# Antibody mutations against a Nitratidesulfovibrio response regulator receiver protein

Target, the response regulator receiver protein: MRALIVEDDALSARVLHLTLNTHFDTVCTDDAERSFSAYMQALDGDAPFDVVLLDLMLPGESGLTVLERIRTVETERGLTRVPVLVTTAVTDINIALRAFEQGHIAAYLVKPLDFDRLLAELRTLGLIQAA

Starting antibody Fv, with heavy chain (HC) and light chain (LC) each numbered sequentially: VH: EVQLQESGPSLVKPSQTLSLTCSVTGDSVSSAKWSWIRKFPGNKLEYMGYILPEGNTNYHPSLKSRISITRDTSKNQYYLQLNSVTTEDTATYYCARTLSGYWGQGTSVTVSS VL: DIVLTQSPATLSVTPGDSVSLSCRASQSILNKLHWYQQKSHESPRLLIKYASTLLSGIPSRFSGSGSGTDFTLSINSVETEDFGMYFCQQTFGRVYTFGGGTKLEIK

Structure prediction before any mutation:
């Protein structure tokens, strides 16, 4: 399975990569345009991502824009929603509620990340096997 | 239209290296996931491994010490290298774009002295 | 490794019969199970991806069902061109595996 890590902080991206690389083939992207391009390239190559870790704080654009574009493509093409886990420093409850209600995210993980909780969410989704 | 064609030797001696080429037209070897699969006598299939658009590879654990999958974007080809072959490596070898309808015709390889 | 167990190993039928082929995974693989047909002297042909999604150009008499560990390929009213080998294959892990196959043969 493949994971897309959307994170503009190089250290955070590397830690997420090391945490997930035992279970997934990971791709890291650091802005909204590269993230959506990576999603589309994988989809069009018949090798779609099976999970997206999404930081809402990206250069230039909100990560919610990436999420909305992905969900739009899924609706237009009749695809099952890719699980999205938000990984962000943003604690605004209205943003979190929008991500769940409109973005259909699977989890909202506030930084600093609890990696045991991240792995537990992935297990709950069935994307990794229980230890 | 995506098309794949395997090429390489049909006969390899034990302990030698098997080298196969997949030539791809209609798509880029750097834009999709590309696979090698083999079919043994007795109709058993083995998924040998694949190369990702990022260049990373994953291999079947029974092959991990002997297998290499590489690509050349300028020739639009990707390759299988299987070291130290035995008669148990006798099979039909296929290249394919992963999880799609695009497969090569297959190439029969016999490992015999 | 994720082991896929196909049953039966051989299924003998008359054209017009309806059949079901079973694939069982050694662990949950969600819907990451795919079905292939291989006729003699041909490359494998992908029929169904993600348990139930029929590929373009595949006859509607083929259907797939299941999730988790138990998966079924169904052929409604078998035609003479349907005889051959059927394999399931999973993409849940980083290591992909095939089932042992089911041979569909004329009775």
């Amino acid at each position: 399975m493949r994971a897309l890590i959307v994170e503009d902080d190089a250290l955070s991206a590397r830690v997420l990569h090391l945490t997930l690389n035992t279970h997934f083939d990971t791709v890291c992207t650091d802005d909204a345009e590269r993230s959506f391009s990576a999603y589309m390239q994988a989809l069009d190559g018949d090798a779609p991502f099976d999970v997206v870790l999404l930081d809402l704080m990206l250069p230039g654009e909100s990560g919610l824009t990436v999420l909305e574009r992905i969900r739009t493509v899924e609706t237009e093409r009749g695809l099952t929603r890719v699980p999205v886990l938000v990984t962000t420093a943003v604690t605004d409850i209205n943003i979190a509620l929008r991500a769940f209600e409109q973005g259909h995210i699977a989890a909202y993980l506030v930084k600093p990340l609890d990696f045991d909780r991240l792995l537990a969410e992935l297990r709950t989704l069935g994307l990794i096997q229980a230890a | 239209e995506v098309q794949l064609q395997e090429s390489g030797p049909s006969l390899v001696k034990p302990s030698q290296t098997l080298s196969l080429t997949c030539s791809v037209t209609g798509d880029s070897v750097s834009s999709a996931k590309w696979s090698w699969i083999r079919k043994f006598p007795g109709n058993k299939l083995e998924y040998m491994g694949y190369i990702l658009p990022e260049g990373n590879t994953n291999y079947h654990p029974s092959l991990k010490s002997r297998i290499s999958i590489t690509r050349d974007t300028s020739k639009n080809q990707y390759y299988l290298q299987l070291n130290s072959v035995t008669t148990e490596d006798t099979a039909t070898y296929y290249c394919a774009r992963t999880l799609s309808g695009y497969w090569g015709q297959g190439t029969s390889v016999t490992v015999s002295s | 490794d994720i082991v896929l167990t196909q049953s039966p190993a051989t299924l003998s039928v008359t054209p017009g019969d309806s059949v079901s082929l079973s694939c069982r995974a050694s662990q949950s693989i969600l819907n990451k199970l795919h079905w292939y047909q291989q006729k003699s002297h041909e490359s494998p042909r992908l029929l169904i991806k993600y348990a139930s999604t029929l590929l373009s150009g595949i006859p509607s008499r083929f259907s797939g069902s299941g999730s988790g560990t138990d998966f079924t390929l169904s052929i409604n009213s078998v035609e003479t061109e349907d005889f051959g080998m059927y394999f399931c294959q999973q993409t849940f892990g980083r290591v992909y595996t095939f089932g042992g196959g089911t041979k569909l043969e004329i009775k």

All structures and binding outcomes here were computed, not measured.

Trial 1. HC K33L + LC T53K scored above the starting design and was carried forward. In CDR-H1, K33 had rested against target A47, and leucine reached target R2 as well. Removing a positive charge near that arginine may have helped. LC 53 made no lasting contact before or after, though neither mutation was tested alone.

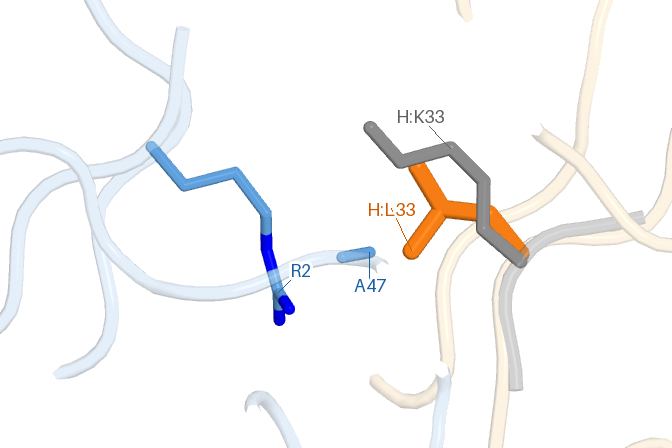
HC K33L beside target R2 and A47, with the old side chain gray, the new one orange and target residues blue. In every panel, a dashed line is a polar contact in that particular model; the text goes by what most predictions agree on, which may be fewer bonds.

Trial 2. HC L33V + HC S100N + LC L30K scored far below the best design so far. The variant could not be placed reliably, so its contacts are unknown. Previously, HC L33 had met target R2 and A47, HC S100 had grazed target D46, and LC L30 had leaned on target G126. Shortening one leucine and replacing the other with a charged residue may have weakened nonpolar packing.

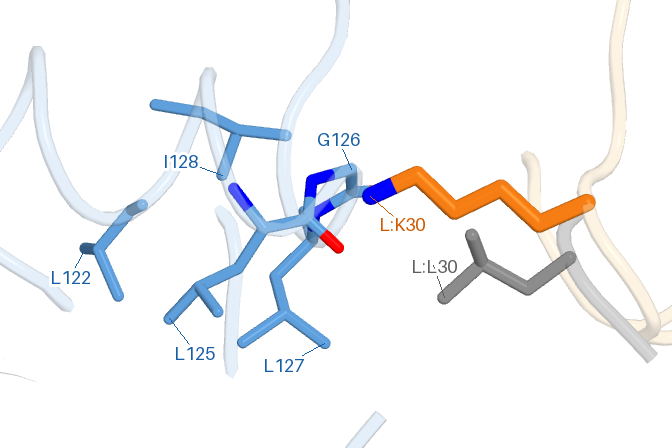
LC L30K near target L122 and L125 to I128, with the variant overlaid on the earlier pose.

Trial 3. HC N58K + LC L30T was predicted to diminish binding greatly. In CDR-H2, lysine replaced a hydrogen bond to target D25 with a salt bridge, but LC R94 stopped packing against that aspartate. The shorter LC T30 only brushed target G126. The new charge pair apparently could not offset the lost packing.

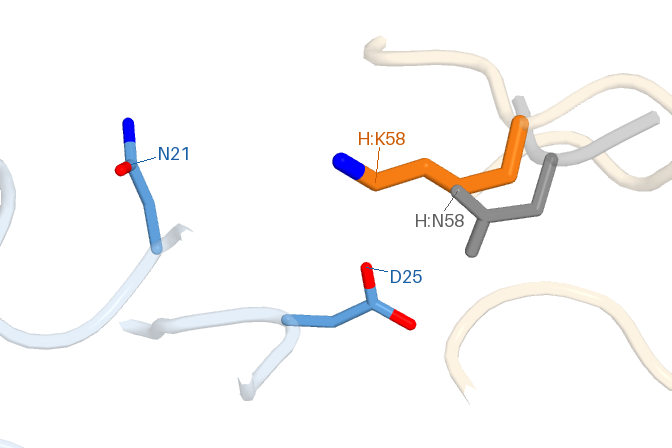
HC N58K with target N21 and D25.

Trial 4. HC P53N + HC S100H scored well below the best design so far and gave no dependable complex. HC P53 had lightly touched target R2 and Q41, and HC S100 target D46. Such faint contacts do not explain the drop, although replacing proline could have loosened CDR-H2.

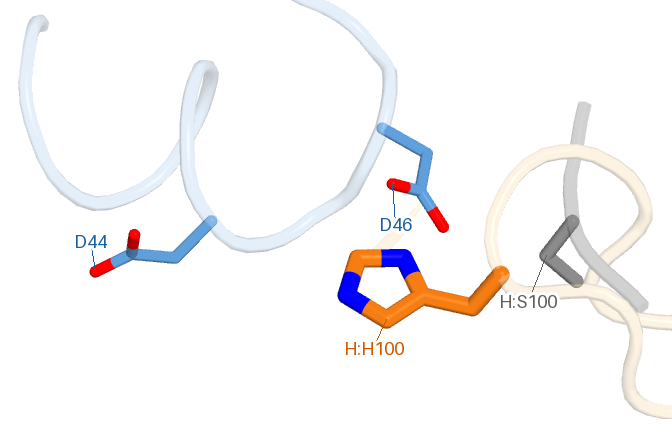
HC S100H near target D44 and D46.

Trial 5. With HC S30G + HC L52I, predicted affinity was much lower. HC 30 still skimmed target Q41, and HC 52 still lay against target D25. The visible loss was elsewhere, in LC R94's packing on D25. Glycine's flexibility or isoleucine's branching near the backbone may have shifted the loops, but the contacts leave the cause unclear.

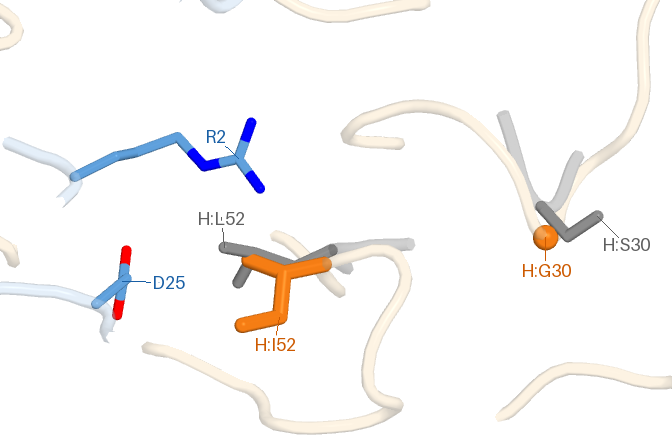
HC L52I + HC S30G, with target R2 and D25.

Trial 6. HC L52A + HC E54V scored far below the best design so far. Alanine lost contact with target D25, while valine kept neither glutamate's salt bridge to target R2 nor its packing against V27. HC N58 and LC R94 also lost their polar bonds to D25, although HC P53 settled against target Q41. The acid at HC 54 plausibly anchored the loop to this strand surface.

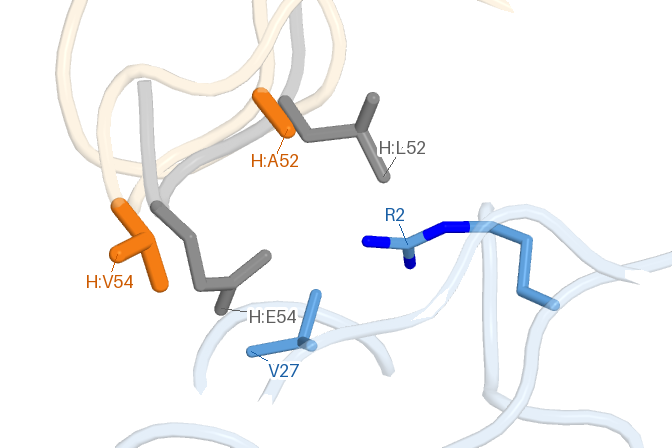
HC E54V + HC L52A near target R2 and V27, with the old binder overlaid on the new pose.

Trial 7. HC S31F + LC Y50H + LC K53R lowered predicted affinity. In CDR-H1, phenylalanine pressed against target Q41, which serine had only grazed. In CDR-L2, histidine lost tyrosine's light touch on target D46 and P48, and arginine just reached target L79. Extra aromatic contact at Q41 was not enough to carry this combination.

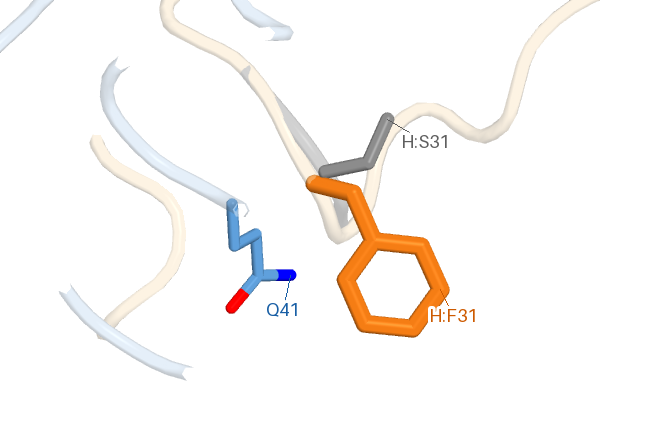
HC S31F beside target Q41.

Trial 8. HC L52K + HC E54F scored far below the best design so far, and its placement was uncertain. The mutations removed the leucine lying against target D25 and the glutamate paired with target R2. As in trial 6, losing the acid was a likely cost, since phenylalanine cannot form a salt bridge.

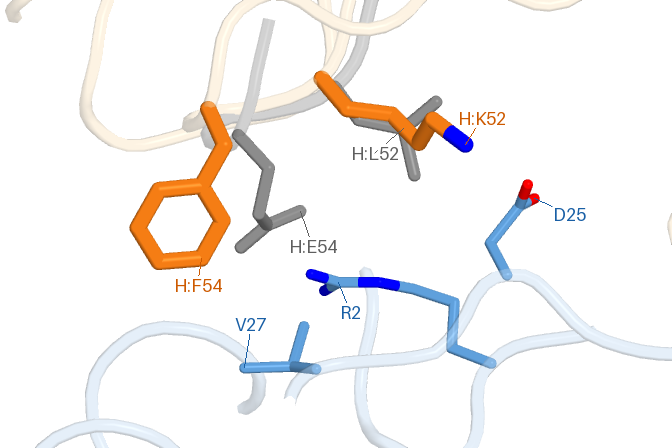
HC E54F + HC L52K near target R2, D25 and V27, with the variant overlaid on the earlier pose.

Trial 9. HC L52K + HC L99W + HC S100I was predicted to diminish binding. Lysine added a salt bridge to target D25 and a hydrogen bond to the T26 backbone. In CDR-H3, isoleucine lay more closely against target D46, while tryptophan, like leucine, scarcely met it. HC P53 and R97 gained contacts too. However, HC E54 lost its salt bridge to target R2, and HC N58 and LC R94 lost their bonds to D25, suggesting that lysine displaced existing partners.

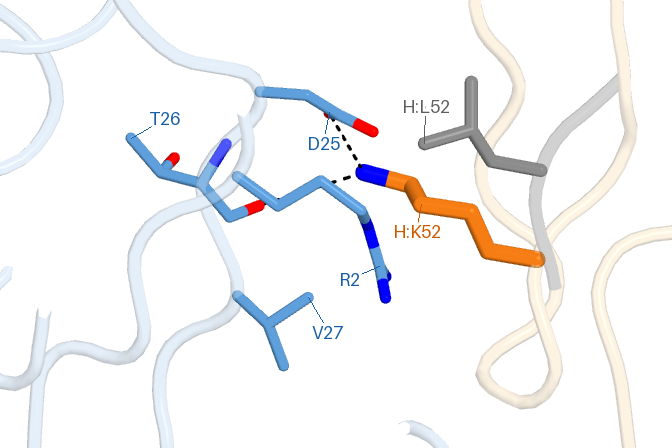
HC L52K with target R2, D25, T26 and V27.

Trial 10. HC T98G + LC S52T was predicted to boost binding and became the best design so far. HC 98 remained only lightly in touch with target D46, and LC 52 had no lasting contact. Around them, hydrogen bonds appeared between the HC L33 and target G45 backbones, from HC R97 to the target D44 backbone, and from the HC S100 backbone to D46. HC L33 left target R2, and LC K49 lost its salt bridge to D46. Glycine may have let CDR-H3 fit this target loop more closely.

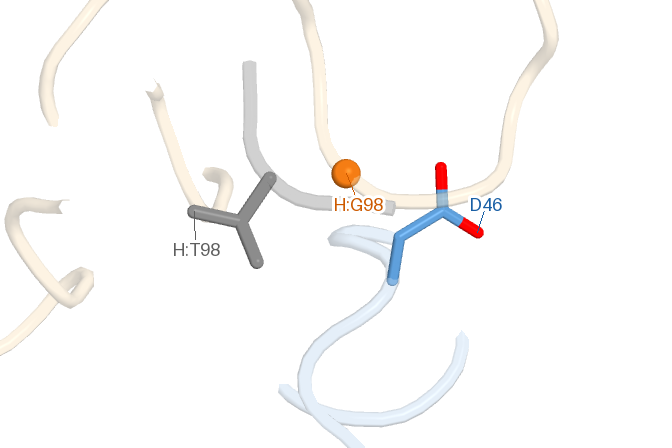
HC T98G beside target D46.

Trial 11. HC L52A + LC K53V + LC F92Y raised predicted affinity, and all three were kept. In CDR-L3, tyrosine preserved phenylalanine's contacts with target M1 and L127 and added hydrogen bonds to target Q129 and the backbone of G126, L127 and I128. Its hydroxyl plausibly suited that exposed backbone. LC V53 made no lasting contact. HC A52 drew back from target R2 and D25, while HC Y50 bonded to D25 and HC P53 met target Q41 and A47. The gain came despite HC N58 and LC R94 losing bonds to D25, and HC R97 its salt bridge to target D46. Alanine's acceptance here points toward E54V as the problem in trial 6.

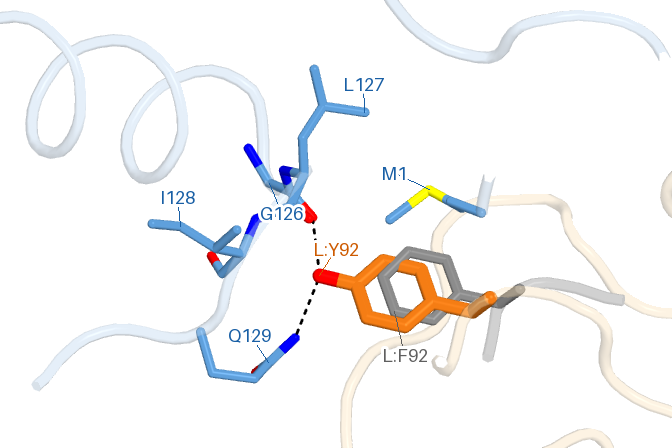
LC F92Y with target M1 and G126 to Q129.

Trial 12. HC Y50F + LC R94Y scored far below the best design so far. Lacking a hydroxyl, HC F50 could not hydrogen-bond to target D25. LC Y94 kept arginine's contact with target F24 but lost its packing against D25 and its hydrogen bonds to N21. Both mutations stripped polar partners from the same patch, so either could account for the drop.

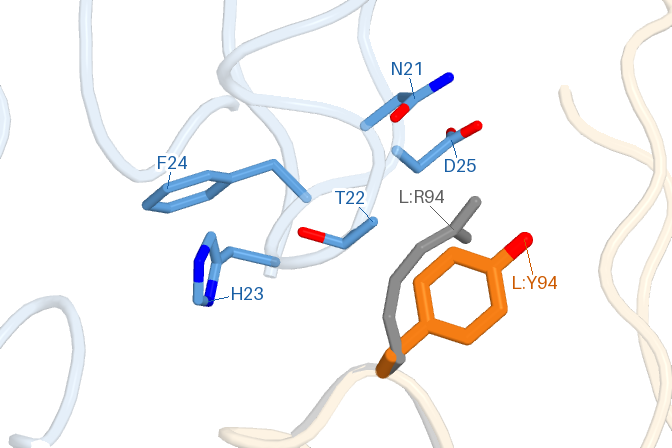
LC R94Y beside target N21 to D25.

Trial 13. For LC L30T + LC Y50Q, predicted affinity was lower. Threonine again only brushed target G126, and glutamine lost tyrosine's faint contact with target P48, although LC K32 gained contact with target M1. Every replacement of LC L30 had scored lower, consistent with a preference for leucine, but each had accompanied other mutations.

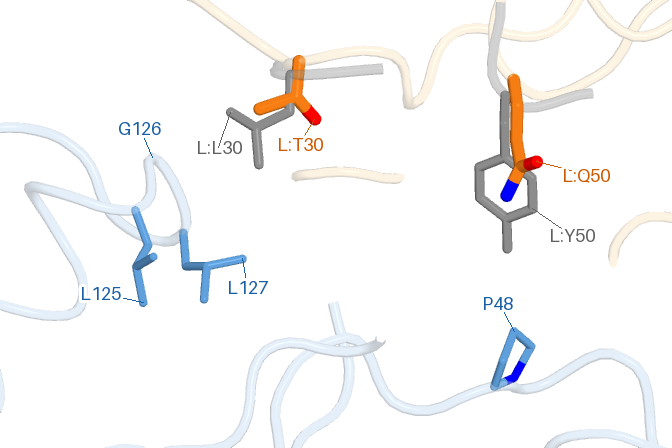
LC L30T + LC Y50Q, with target P48 and L125 to L127.

Trial 14. HC R97L + HC L99T scored below the best design so far. Threonine kept the backbone hydrogen bond to target D46 and added a side-chain bond. Leucine at HC 97, however, lost arginine's bond to the target D44 backbone. A positive hydrogen-bond donor probably suited this acidic loop better.

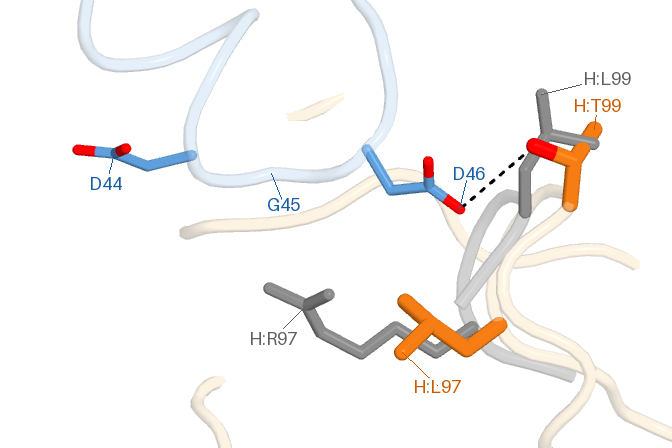
HC R97L + HC L99T with target D44, G45 and D46.

The best design overall came from trial 11. It carried HC K33L + L52A + T98G and LC S52T + T53V + F92Y, and scored far above the start with a confidently predicted interface.

Final sequences: VH: EVQLQESGPSLVKPSQTLSLTCSVTGDSVSSALWSWIRKFPGNKLEYMGYIAPEGNTNYHPSLKSRISITRDTSKNQYYLQLNSVTTEDTATYYCARGLSGYWGQGTSVTVSS VL: DIVLTQSPATLSVTPGDSVSLSCRASQSILNKLHWYQQKSHESPRLLIKYATVLLSGIPSRFSGSGSGTDFTLSINSVETEDFGMYFCQQTYGRVYTFGGGTKLEIK

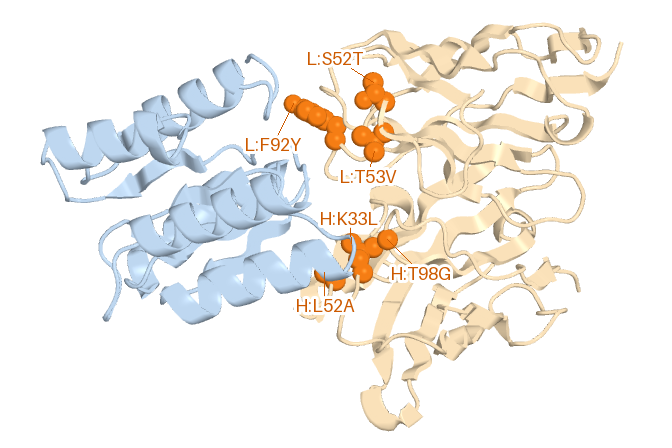
The final complex, with the target pale blue, the binder pale orange and side chains that differ from the start as orange spheres.

The predictions favored complementary partners across the target's strand surface: an acid at HC 54 for R2, a tyrosine hydroxyl at HC 50 for D25, and arginine at LC 94 for N21, F24 and D25. Along the target's D44 to A47 loop, they favored leucine at HC 33, arginine at HC 97 and glycine at HC 98, with CDR-H3 backbone bonds to D46. Near the target's termini, they favored tyrosine at LC 92 and leucine at LC 30, while the unchanged LC K32 paired with target D50.

Combinations that removed these polar partners, replaced LC L30 or put lysine beside target D25 at HC 52 or 58 all scored lower and are best avoided. Because mutations always came in groups, these individual preferences remain inferences.